# A minibinder against 7,8-dihydroneopterin aldolase

The binder covers a patch of strands, helices and loops on 7,8-dihydroneopterin aldolase from Planctomycetes bacterium Poly30, where a tryptophan and a methionine lie among charged side chains.

Target sequence: MIATLPAPSAGPLPMNDPQHVATGGSPLAGLDLVTIRNLRAWTLIGVHPHEREMRQELRIDVWLGTDTRGAAAGDDLEKAIDYSAVCKAFREHAGQAQHLLVETLAEDFARIALERFGARAVRVSVEKPDAVPGTDAVGVLIDRPR

Starting binder, 74 residues: SREEELEREIERLAREMAESGNESLQFLARIVRKVLRDPEPRKQNPPAEHKPGEGFTLSDLLKFVRRMIEKARQ

Predicted complex (target, then binder):
């Protein structure tokens, strides 16, 4: 059994009601996605004293919102998001980071994707597979617009 | 070889840590065993006292593990 995220909370909106602002939806909606799955990086992370003594291996997934058609039209590497460089940047950043909260680290990764790699929006999952016995992992999943 | 002897001793201590009932030692044991099985983690230098990417020796890891066990006894 796989748990699903709840649908966005918006019920049916009245047609032609200007006071209702549509809510929900990912900032990734309508974008092509460049994906990085299961990127491994070591970082100092967590609030517990034992977590301050030893780095943990993270499991990172990234969805980079973009329009891939420009690169594809001319087979033009310069118009594509360089996912190898993203992986390198994330690993380098993780190696230097000493955050308490995985939330903070995830924000850093999102900022790097948006500011340095041209993503129009990003989804980042950062997980700690070794933190809690009896789990496959714990962590955060965030969506961030430009 | 000296390295094989160090690996066996570190694994022995990691097993004791995992079985200790001490949550901190159990966490450290999970990481130490990962490091022993995979040379890439050793390049990432998991003990916080070492700079990332510089690597570390199995002797350094053994010293670290012994220090953490001793600290937990206090």

Binder helix 2 lies across target W42, H50 and M54, helix 3 touches W42, a loop follows target E53 to R55, and helix 4 meets E53 and M54. All structures and binding outcomes here are computed, not measured. Each candidate makes substitutions in the working design, the best binder so far.

## The loop and its flanking helices

Would P41L with P47R make predicted binding worse or better?

Result: Worse. In helix 3, L41 still rests on target W42, but loop residue 47 loses its backbone hydrogen bond to target R55. Binder Q44, N45 and P46 also lose contacts, suggesting a displaced loop, though either substitution could be responsible.

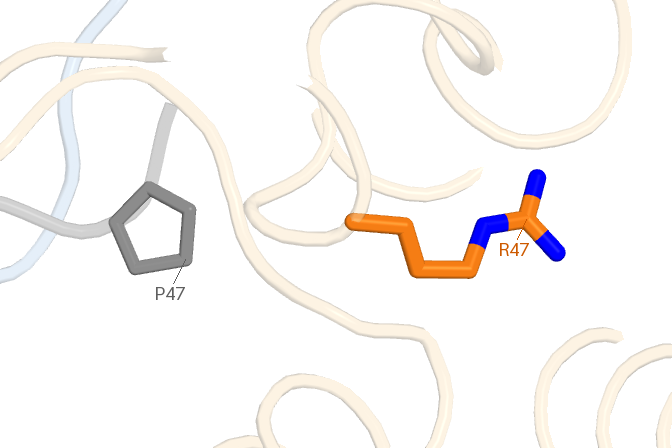
P47R, with the old binder laid onto the new pose, old side chain gray and new orange; target residues, blue elsewhere, are too distant to draw. Here and below, any dashes link polar atoms that lie close in one sampled model; the text goes by what most predictions agree on, which may be fewer bonds.

Can R30D be made without worrying about losing binding?

Result: No, predicted binding drops. In helix 2, R30 hydrogen-bonds to the backbone of target D130 and leans on P133. Aspartate holds neither contact, probably because it is short and lacks arginine's hydrogen-bond donors.

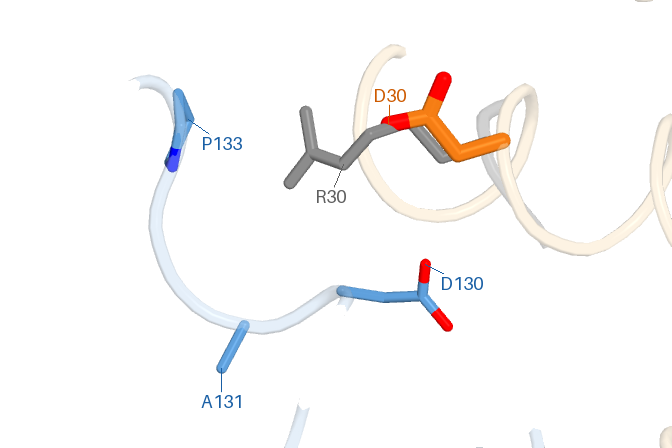
R30D beside target D130, A131 and P133.

With A48G and F64Y, does the binder become less sticky?

Result: Yes, far less in the prediction, which finds no reliable placement for it. Previously, loop residue A48 touches target L44 and E53, while F64 in helix 4 touches target E53 and M54. Glycine may loosen the loop, or tyrosine's hydroxyl may fit poorly; the effects cannot be separated.

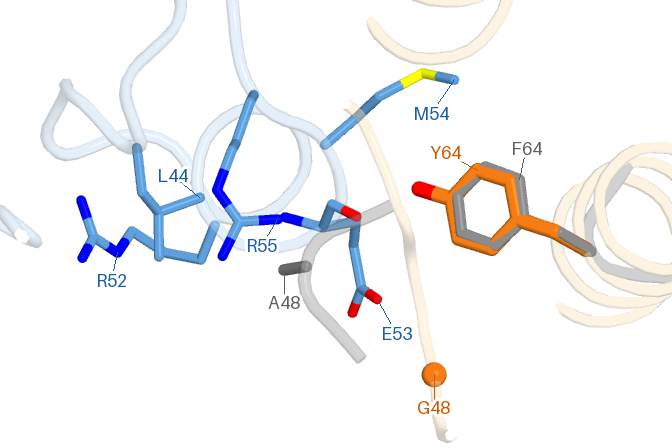
A48G and F64Y laid onto the earlier pose, with target L44, E53 and M54.

Does the binder bind better with L61Q?

Result: No, it is predicted to be far worse, and its placement becomes uncertain. L61 in helix 4 only grazes target M54, so direct contact explains little. A polar glutamine may disrupt the binder's own hydrophobic packing.

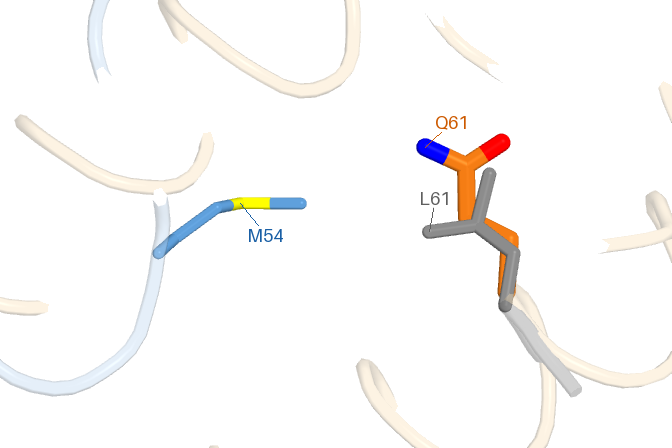
L61Q near target M54.

## Around target W42 and E53 to R55

Should P47Y leave binding intact, or change it?

Result: Expect a change for the worse. Tyrosine keeps the backbone bond to target R55 and touches M54, while binder P52 loses contact with R55. The large ring may shift the loop.

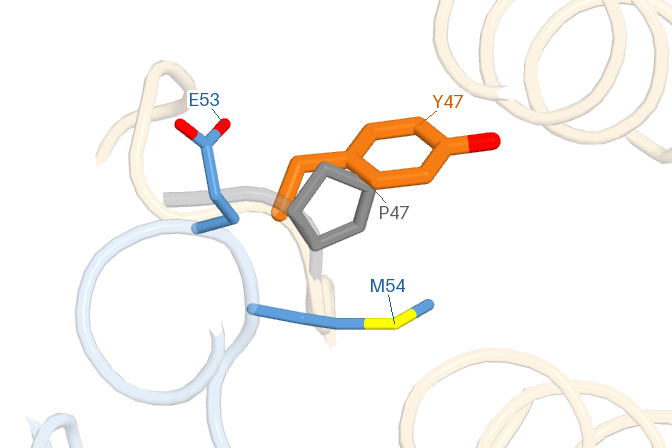
P47Y beside target E53 and M54.

Is the candidate with P41K and H50F a better binder than the working design?

Result: Yes, it is predicted to be better, and both substitutions are kept. K41 retains contact with target W42 and adds a salt bridge to E57, despite nearby target R40. Binder F50 keeps histidine's backbone bond to target R55, while binder P52 loses its contacts. The salt bridge plausibly helps, but neither substitution is tested alone.

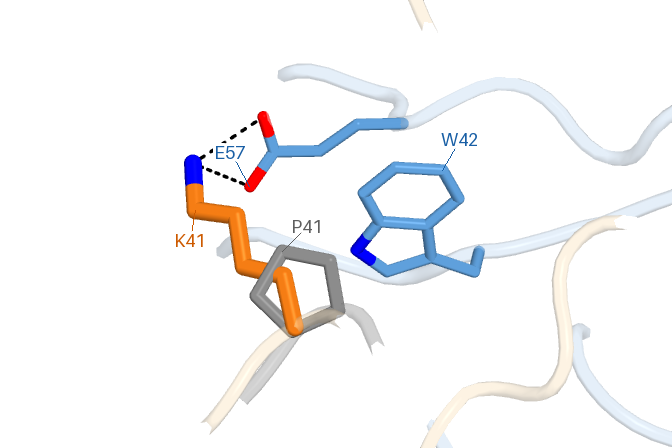
P41K with target W42 and E57.

Hypothetically, would P47I make binding worse or better?

Result: Better, by prediction, and I47 joins the working design. The backbone bond to target R55 persists, although the contact proline now makes with target M54 disappears. Binder P52 regains target G95, and binder A48 leaves target L44. Branched isoleucine may suit an extended loop; the contacts alone do not explain the gain.

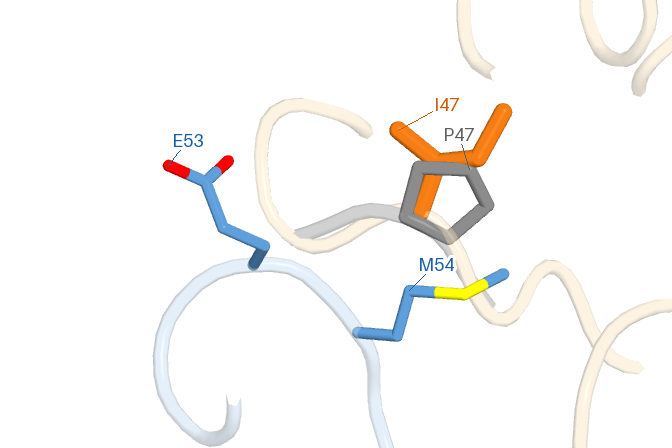
P47I near target E53 and M54.

Can M68R be introduced without sacrificing binding?

Result: No, binding is expected to fall. Arginine in helix 4 keeps methionine's contact with target E53 and adds a salt bridge, but binder F64 loses its contact with E53. An added charge pair apparently need not repay disturbed packing.

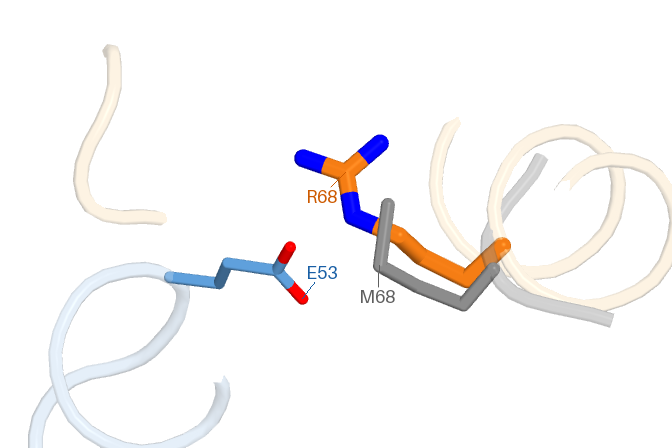
M68R beside target E53.

Does Q44V make the binder less sticky?

Result: No, it is modelled as stickier, and V44 is carried forward. Both side chains at this loop position lie against target W42. Nonpolar valine probably suits the indole ring better than glutamine's amide does.

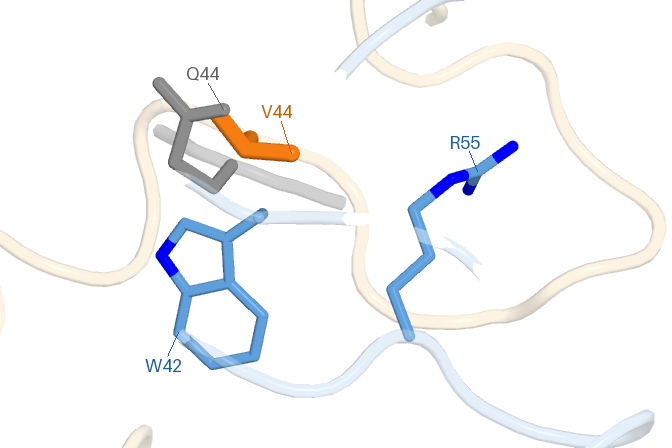
Q44V with target W42 and R55.

## The loop's backbone pairing

Does the binder bind better with N45F and P46L?

Result: No, predicted binding is far worse. Both positions keep their backbone bonds to target R55, and L46 still touches target W42 and M54. Packing is lost between binder K41 and target E57, and between binder P52 and target R55. Either substitution might distort the loop.

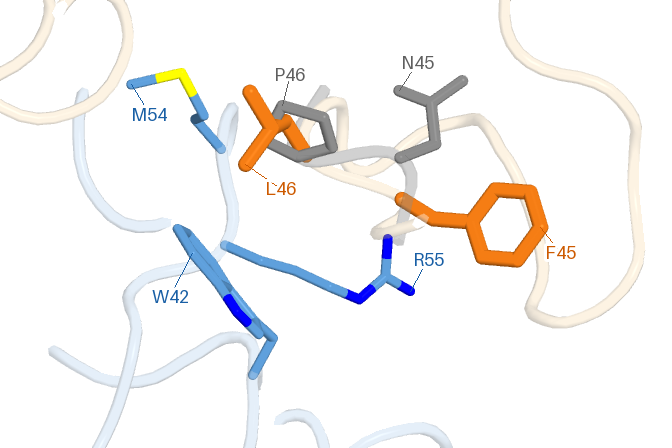
P46L and N45F with target W42, M54 and R55.

Should A48H be expected to preserve binding, or change it?

Result: It changes predicted binding greatly, for the worse. Histidine keeps alanine's backbone pairing with target E53, touches L44 and adds a hydrogen bond to the backbone of target R52. These contacts do not explain the loss; the ring may be too bulky here.

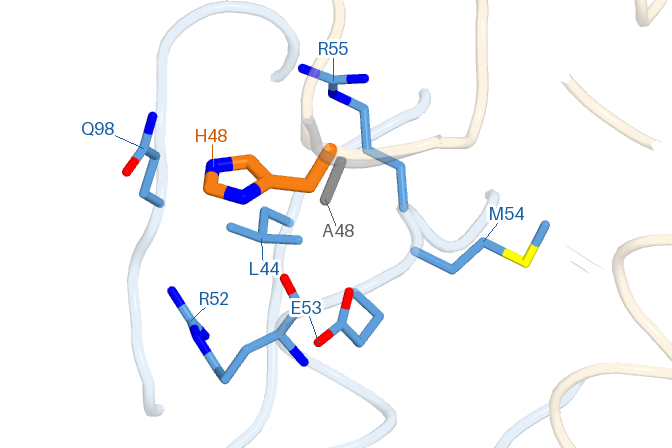
A48H among target L44, R52, E53 and Q98.

Is the N45D candidate a better binder than the working design?

Result: No, it is computed to be much poorer. The backbone bond to target R55 survives, while binder K41 stops packing against target E57. That modest change leaves the loss largely unexplained, though a negative charge may unsettle the loop.

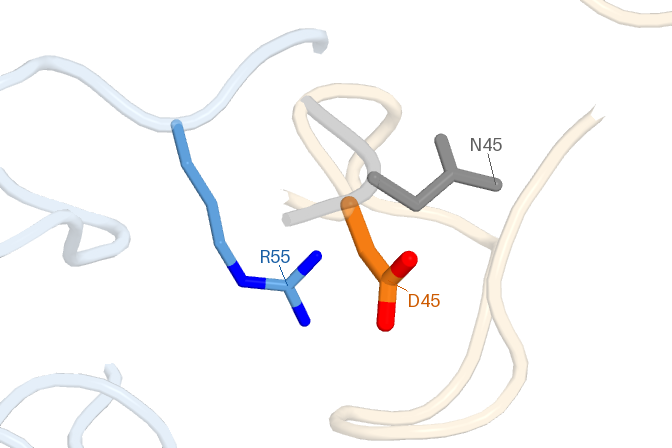
N45D beside target R55.

Would P46T weaken or strengthen binding?

Result: It weakens predicted binding. Threonine keeps the contact with target W42 and the pairing with R55 but lets go of M54, and binder K41 loses its packing against target E57. Proline's rigid ring probably helps shape the loop.

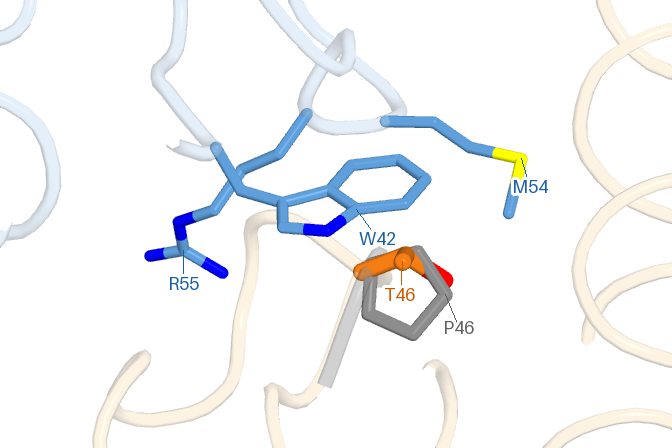
P46T with target W42, M54 and R55.

Can A48R be ordered without fear of losing binding?

Result: No, predicted binding drops sharply. Like histidine, arginine keeps the pairing with target E53 and reaches the backbone of R52. Binder E49 also comes near the like-charged target E53. Both large replacements fare badly, suggesting limited room.

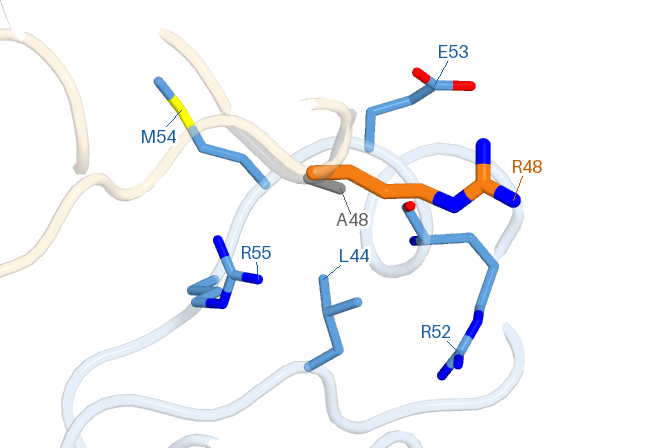
A48R among target L44, R52 and E53.

## Helix 2 near target H50

With F27E, does the binder become less sticky?

Result: Yes, it is predicted to be far less sticky. Phenylalanine spans target H50, E51, Q56 and A131. Glutamate packs only against H50, to which it also hydrogen-bonds, and brings its charge near E51. Lost packing and repulsion probably outweigh the new bond.

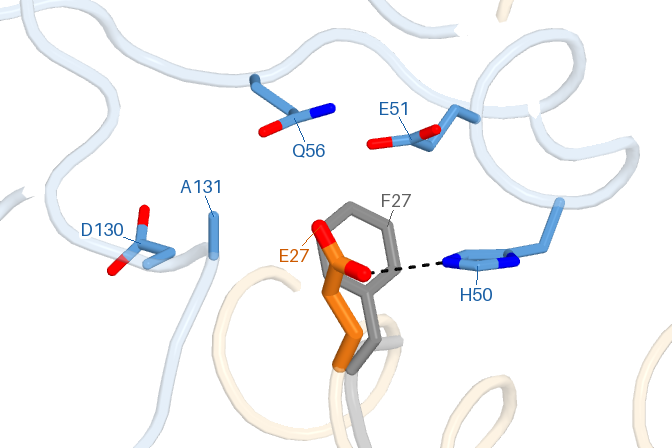
F27E with target H50, E51, Q56 and A131.

Does L28W improve binding?

Result: No, predicted binding is about the same, so L28 stays. Leucine touches only target M54; tryptophan also reaches target E53 and H50, bonding to the latter's backbone. Binder M68 loses contact with E53, perhaps offsetting the gains.

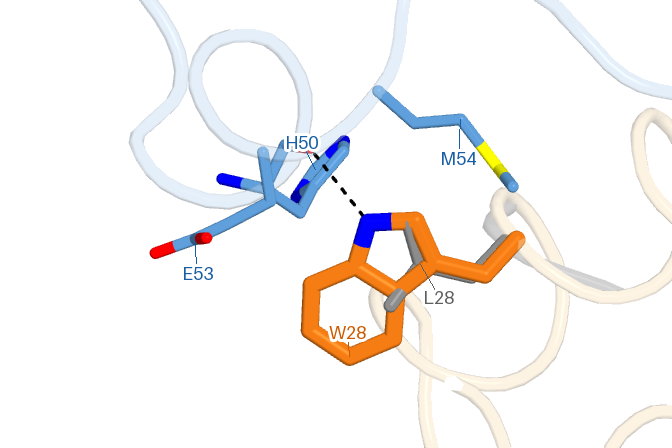
L28W with target H50, E53 and M54.

## The loop and helix 4

Should P52Q with M68R leave binding intact, or change it?

Result: The predicted change is for the worse. Loop residue 52 trades target G95 for W42 while keeping R55. R68 again forms a salt bridge with target E53, but binder K71 loses its own. Since M68R is unfavorable alone in an earlier design, the effect of P52Q is unclear.

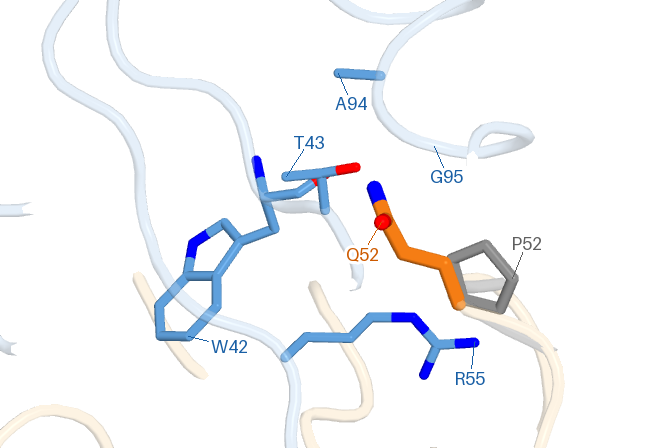
P52Q with target W42, R55 and G95.

Does the candidate with P46F and I47V outperform the working design?

Result: No, it is predicted to bind much more poorly. Both positions keep their contacts, including the backbone bonds to target R55, yet binder V32, K34 and K41 lose packing against target M54, W42 and E57, respectively. Phenylalanine may push the helices away, though valine's share is unknown.

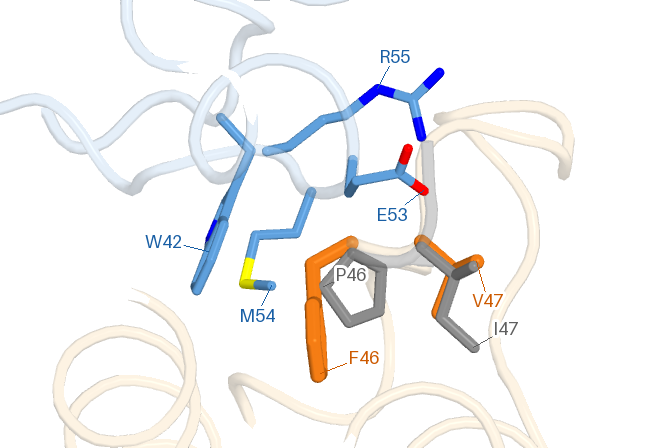
P46F and I47V with target W42, E53, M54 and R55.

## The whole interface

The best design carries P41K, Q44V, P47I and H50F. It is predicted to bind far better than the starting binder, with a confidently modelled interface.

Final sequence: SREEELEREIERLAREMAESGNESLQFLARIVRKVLRDPEKRKVNPIAEFKPGEGFTLSDLLKFVRRMIEKARQ

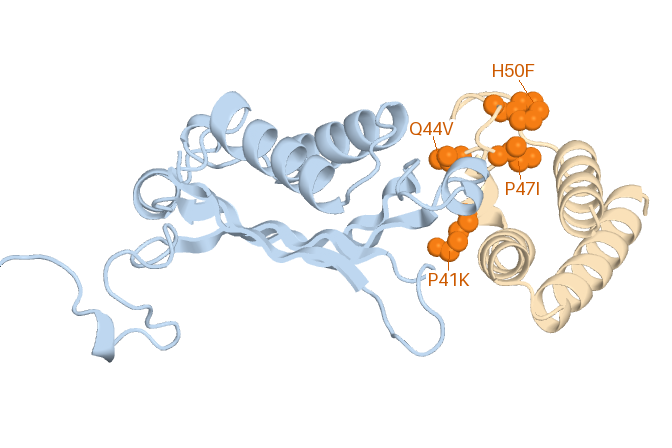
The final complex, with the target pale blue, the binder pale orange and the substituted side chains as orange spheres.

The predictions favor a binder loop whose backbone pairs with target E53 and R55, with asparagine at 45, proline at 46, isoleucine at 47 and a small alanine at 48. Beside target W42, they favor nonpolar V44 on the binder. Binder K41, which reaches target E57, is supported only together with F50.

In the binder's helices, they favor aromatic F27 against target H50, a long hydrogen-bond donor at 30, and hydrophobic L61 and M68; position 28 tolerates tryptophan without benefit. They disfavor acidic side chains at 27, 30 and 45, tyrosine at 47, bulk at 48 and arginine at 68, even where the replacement adds a hydrogen bond or salt bridge.